# Side-chain requirements of a nanobody designed against a halobacterial recombinase

The target was a recombinase family protein from Halobacteria, possibly a single domain of it, with the sequence: MADSELSIAGYARVSTVDQTLDRQLTGIFDYAEQNFDTDRADVEIYRDKSTGTDVERSGYQQLVKDVDAGAVDVVVVYGVSRVARSIRDLSRTADRVRDANAELHVVSEGLTLRPGDDDPYQDALFQLLGVFAELEAKIKRKNVAEGIAARQANSDYHHGPAPLGFEKEDGRLIEAAAYDRVCTVLDTVVRGEMSKRQASKELDTSRRTVQRAIEDRSELYGL

The binder was a nanobody (VHH) with the starting sequence: EVQLVESGGGVVQPGGSLRLSCAASGFVVSNAFLYWYRQAAGIERELIASITAVDITDYVDSVKGRFTISRDNSENTMYLQMNSLRAEDTGLYYCAANPITDNPSSRTYWGQGTLVTVSS

Residues are numbered sequentially along each chain, without an antibody numbering scheme. The site considered here included a target helix bearing Leu21, Asp22, Leu25 and Phe29, a segment from Asp39 to Ala41, and a strand from Glu44 to Arg47, with Gln62 on another helix nearby. It thus combined hydrophobic side chains, charged groups and a stretch of extended backbone.

All structures were predicted, and the binding outcomes rest on computed assessments of their interfaces rather than on measurements. Each mutant was made from, and compared with, the best variant up to that point, called the working design. Initially this was the starting nanobody, which could not be placed on the target with confidence.

## The binder's CDR loops

Ser106Gly removed the side chain of a CDR3 serine whose partners were unknown, given the uncertain starting complex. The mutation was predicted to be harmful and was set aside. The mutant also lacked a reliable pose, so no contact explained the result, although glycine may have made the loop more flexible.

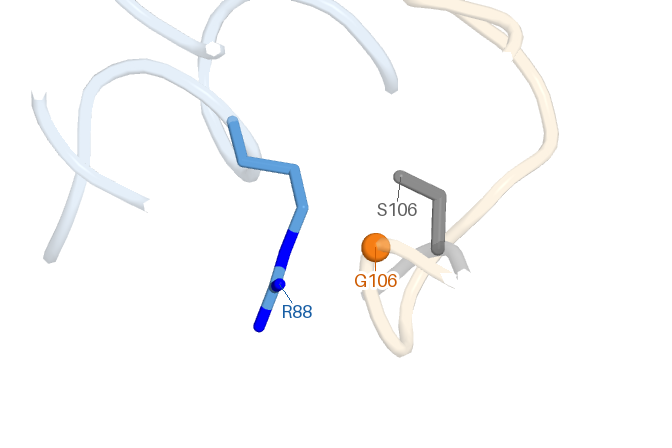
Ser106Gly is shown with target Arg88, with the old side chain in gray, the new residue in orange and the target in blue. In every panel, a dashed line is a polar contact in that particular model; only those that persist from model to model count as bonds in the text.

Phe33Asn replaced an aromatic CDR1 residue, likewise without assignable contacts, with a small polar amide. Predicted affinity fell, and phenylalanine was retained. The binder's position remained uncertain, leaving the loss of hydrophobic surface as only a tentative explanation.

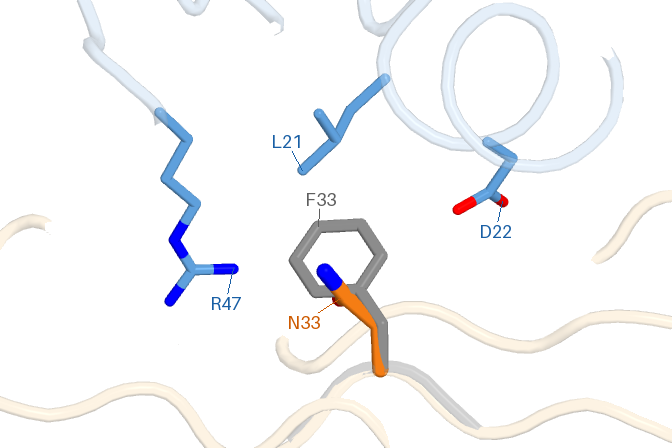
Phe33Asn is shown with target Leu21, Asp22 and Arg47.

Arg107Tyr exchanged a positively charged CDR3 residue with no established partner for a neutral aromatic one. This was predicted to diminish binding, and the working design stayed as it was. With neither complex dependably modelled, an effect of charge could not be distinguished from one of loop shape.

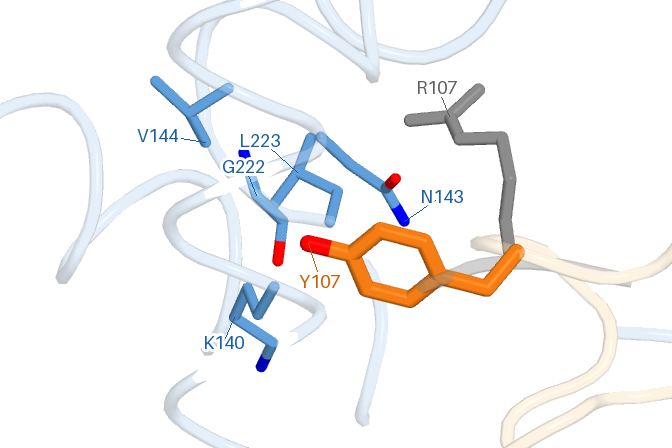
Arg107Tyr is shown with target Lys140, Asn143, Val144, Gly222 and Leu223.

Ala53Leu enlarged a CDR2 methyl group, whose contacts were also undefined, into a branched aliphatic side chain. It was predicted to stabilize the complex greatly, and the mutant became the working design. The nanobody now adopted a well-defined pose, with Leu53 lying against target Leu21 and Asp22 and its backbone hydrogen-bonded to Asp22. Leucine probably reached nonpolar surface on the helix that alanine was too short to cover, helping to favor a single orientation.

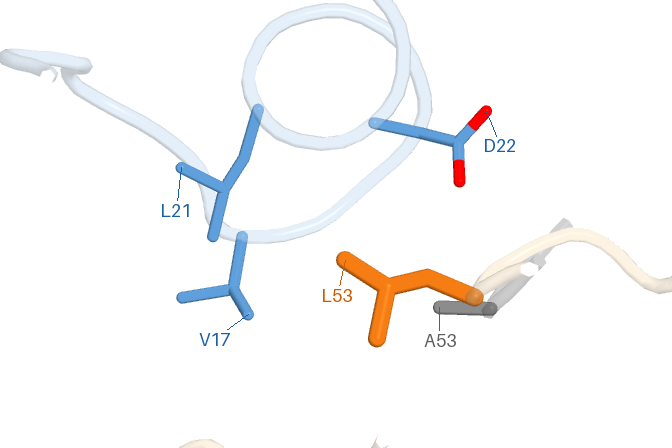
Ala53Leu is shown with target Val17, Leu21 and Asp22.

## The surface around target Phe29, Ala41 and Ile45

Thr108Val altered a CDR3 threonine that rested on target Ala41 and hydrogen-bonded to its backbone. Predicted affinity fell sharply, and the mutation was discarded. The binder could no longer be placed reliably. Valine has nearly the shape of threonine but carries a methyl in place of the hydroxyl, which suggested that the hydrogen bond mattered and that packing alone was insufficient.

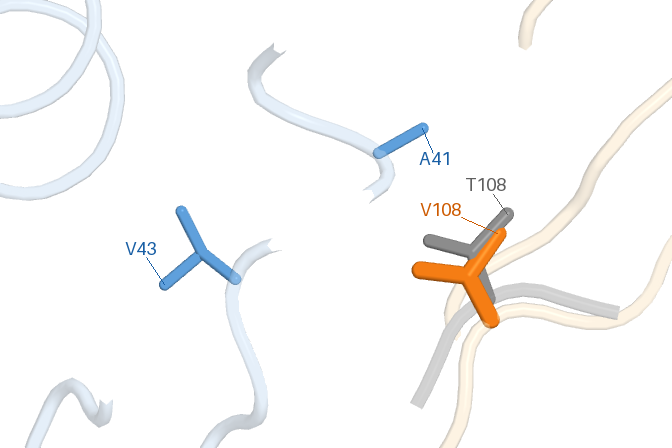
Thr108Val is shown with target Ala41 and Val43.

Phe33Thr removed the CDR1 ring that, in the working design, lay across target Asp22, Leu25 and Phe29. The change was predicted to be very harmful and was not kept. No trustworthy pose remained. Threonine was presumably too small to span these successive turns of the helix, an interpretation consistent with the earlier result for asparagine, another short polar residue.

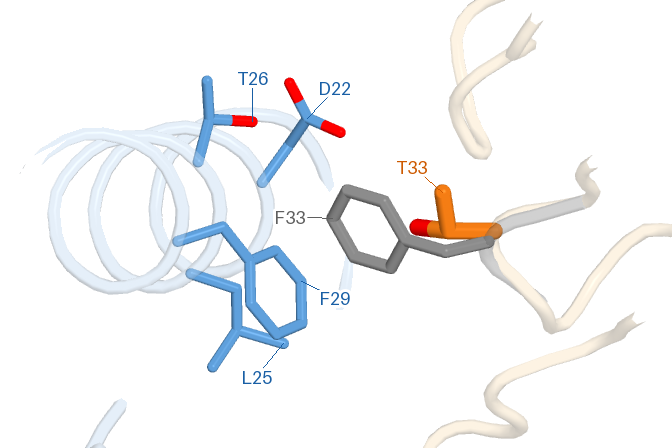
Phe33Thr is shown with target Asp22, Leu25, Thr26 and Phe29.

Ser106Gly was next made in the presence of Leu53, where the serine formed a main-chain hydrogen bond with the backbone of target Ile45. It was predicted to destabilize the complex severely, so serine stayed. The mutant's contacts could not be assigned. Glycine can make the same backbone bond, so that contact alone did not explain the loss. Its greater conformational freedom may have made it more costly to hold CDR3 against the strand.

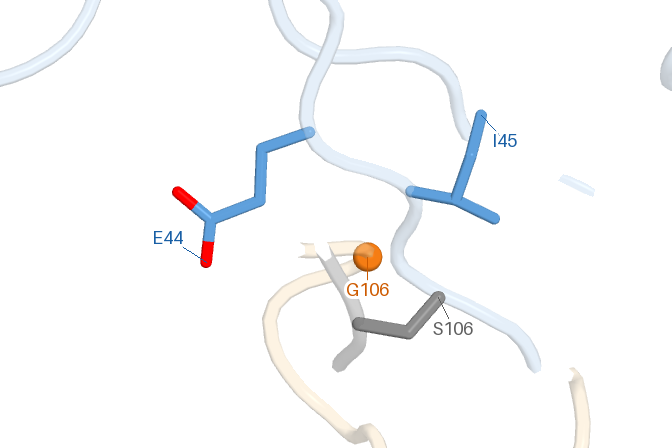
Ser106Gly is shown with target Glu44 and Ile45.

Thr108Asn put an amide in place of the threonine that both touched target Ala41 and bonded to its backbone. This was predicted to diminish binding greatly and was rejected. The modelled complex again became uncertain. Together with the valine mutant, this implied that neither polarity nor shape sufficed alone: the position seemed to need a hydroxyl held close to the main chain.

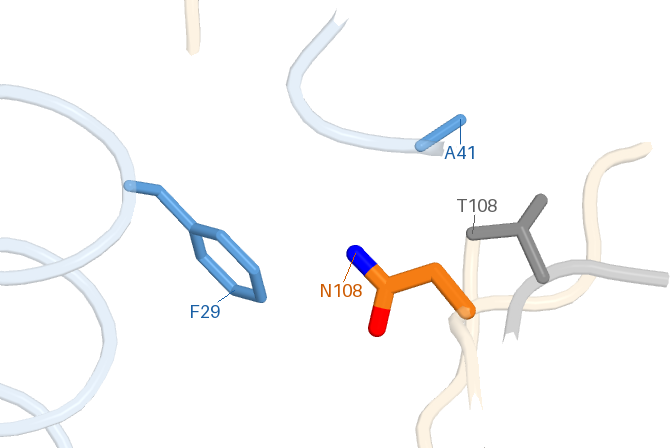
Thr108Asn is shown with target Phe29 and Ala41.

## CDR3 along the target strand and its flanks

Ile100Leu moved the branch point of a CDR3 side chain that sat against target Leu21 and Arg47. The mutation was predicted to be harmless but offered no clear advantage, and isoleucine was retained. Leu100 kept both contacts and also reached target Leu25, while binder Asp102 gained a salt bridge with target Lys49. The position apparently accepted either aliphatic isomer, and the added contacts did not translate into higher predicted affinity.

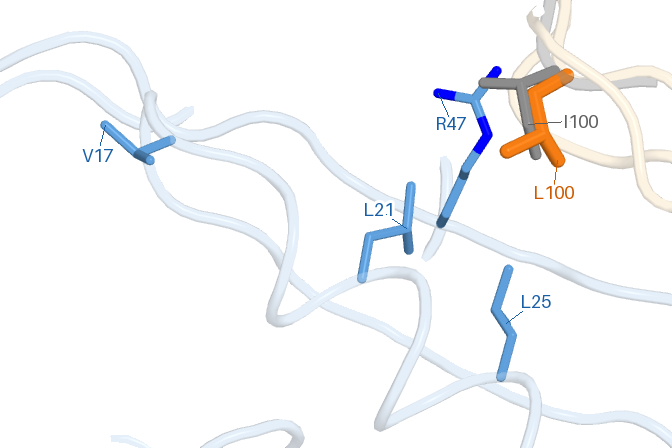
Ile100Leu is shown with target Val17, Leu21, Leu25 and Arg47.

Ser106His introduced an imidazole ring at the residue whose backbone paired with target Ile45. A large fall in predicted affinity followed, and the mutant was dropped. It had no dependable pose from which to read contacts. Histidine may have been too bulky for the close approach of the two backbones. Since glycine had also fared poorly, the position appeared to favor a side chain that was small but still present.

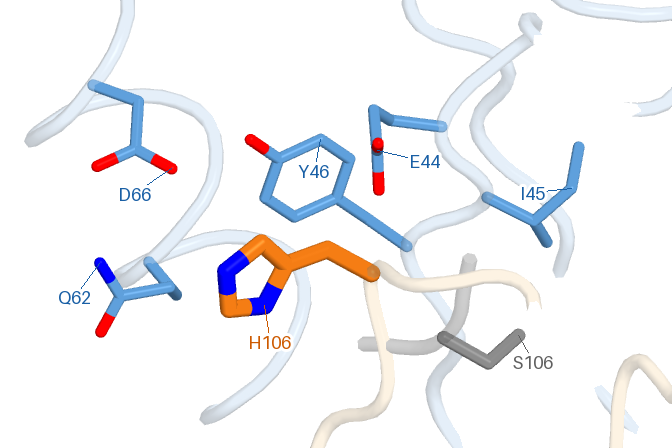
Ser106His is shown with target Glu44, Ile45, Tyr46, Gln62 and Asp66.

Thr108Tyr substituted a phenol for the threonine hydrogen-bonded to the backbone of target Ala41. The substitution was predicted to be strongly harmful, and the working design was unchanged. The binder's placement was once more unresolved. Tyrosine has a hydroxyl, but carries it at the far end of a rigid ring, probably too distant to reproduce the original bond. All three replacements thus pointed to a need for threonine's compact geometry and hydroxyl together.

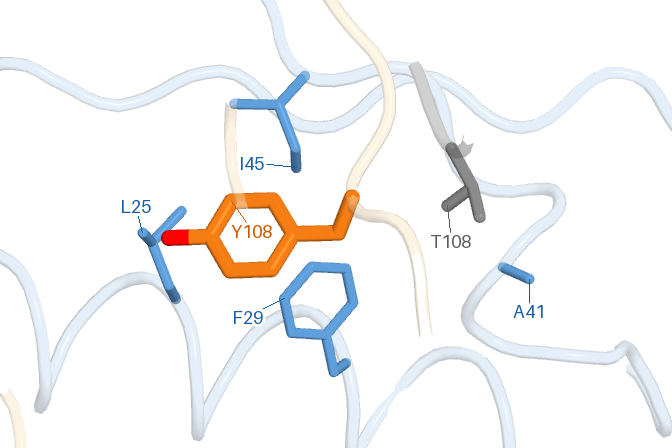
Thr108Tyr is shown with target Leu25, Phe29, Ala41 and Ile45.

Pro104Glu placed a flexible acidic residue where a CDR3 proline made a backbone-to-backbone hydrogen bond with target Arg47. Predicted affinity was essentially unchanged, and the mutation was not carried forward. Glu104 lost that bond and only grazed target Ile45. Elsewhere, binder Ile100 gained contact with target Leu25, and binder Asp102 formed salt bridges with target Arg47 and Lys49. These gains may have offset the loss of the bond and of proline's rigidity.

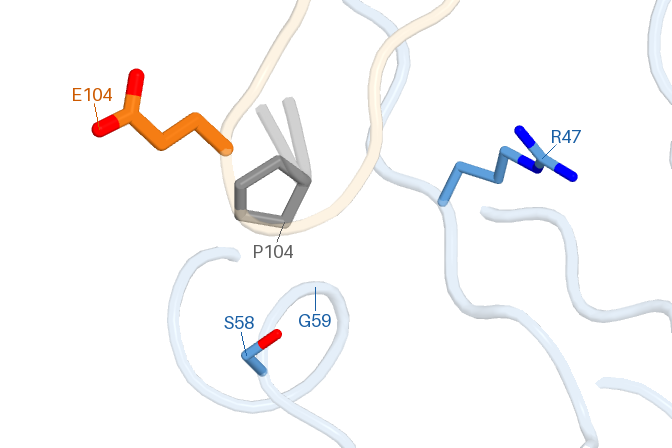
Pro104Glu is shown with target Arg47, Ser58 and Gly59.

Ser105Thr added a methyl group to a CDR3 serine that leaned on target Tyr46. It was predicted to boost binding and joined Leu53 in the working design. Thr105 maintained the contact with Tyr46 and extended to target Gln62. The methyl may have improved packing, and the preference of β-branched residues for an extended backbone may also have suited a segment running beside a strand.

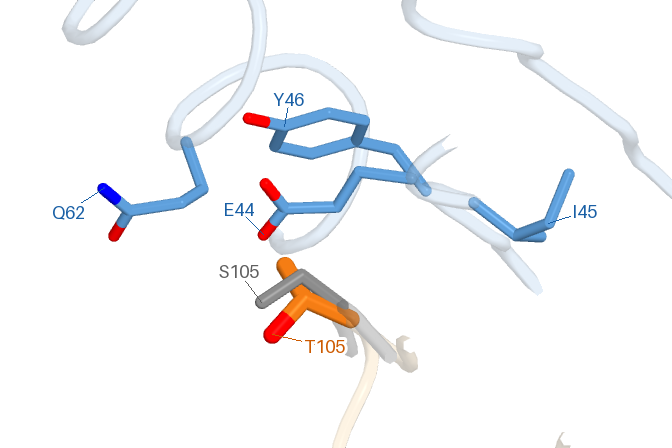
Ser105Thr is shown with target Glu44, Ile45, Tyr46 and Gln62.

Asn98Met replaced a CDR3 amide that made only glancing contact with target Phe29, Val43 and Ile45. The mutation was predicted to be helpful and was incorporated into the working design. Met98 settled against Phe29 and Ile45. Its longer, flexible, nonpolar side chain probably filled this hydrophobic patch better than asparagine, whose amide is costly to bury without hydrogen-bonding partners.

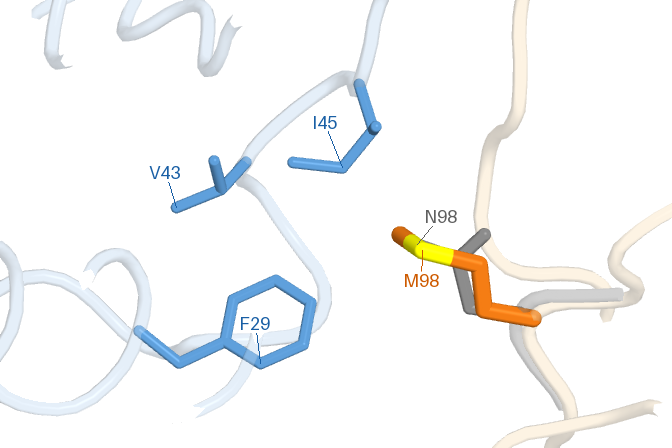
Asn98Met is shown with target Phe29, Val43 and Ile45.

## The interface as a whole

The best design overall was Ala53Leu + Asn98Met + Ser105Thr, with the sequence: EVQLVESGGGVVQPGGSLRLSCAASGFVVSNAFLYWYRQAAGIERELIASITLVDITDYVDSVKGRFTISRDNSENTMYLQMNSLRAEDTGLYYCAAMPITDNPTSRTYWGQGTLVTVSS

Its interface was modelled with confidence, and it was predicted to bind far better than the starting nanobody.

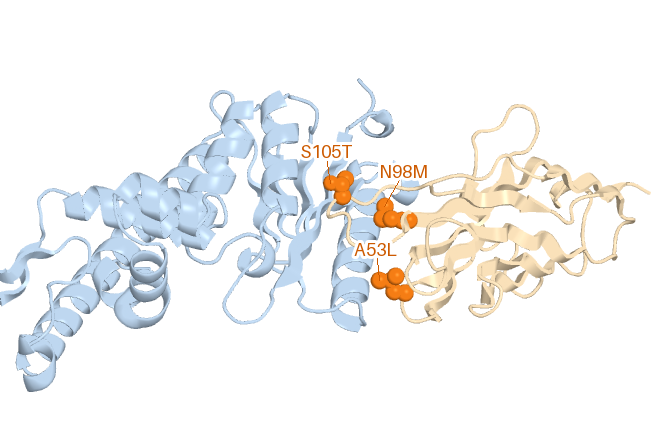
The whole final complex is shown with the target in pale blue, the binder in pale orange and the side chains that differ from the start as orange spheres.

The predictions favored a binder that covered the target helix and the adjoining strand with substantial nonpolar side chains: Leu53 on target Leu21, Phe33 on target Leu25 and Phe29, and Met98 on target Phe29 and Ile45. Binder position 100 tolerated isoleucine or leucine. Around these, binder Thr52 and framework Tyr37 hydrogen-bonded to target Asp22 and Asp39, respectively, although neither position was tested by mutation.

Along the strand, the favored CDR3 paired its backbone with target Ile45 and Arg47 through Ser106 and Pro104, with glutamate tolerated at position 104. In the final model, the Ser106 side chain also bonded to target Arg47, another possible reason to keep serine. Threonine was preferred to serine at position 105, though it was not among the final model's main contacts and may have acted through loop shape. Beside target Ala41, Thr108 was favored over every alternative tried.

The predictions argued against short polar residues at binder position 33, glycine or a bulky ring at 106, and removal or displacement of the hydroxyl at 108. Tyrosine at 107 was also disfavored, though tested only without a reliable pose. Mutants with extra salt bridges brought no net predicted gain, whereas those that extended nonpolar packing at positions 53 and 98 did.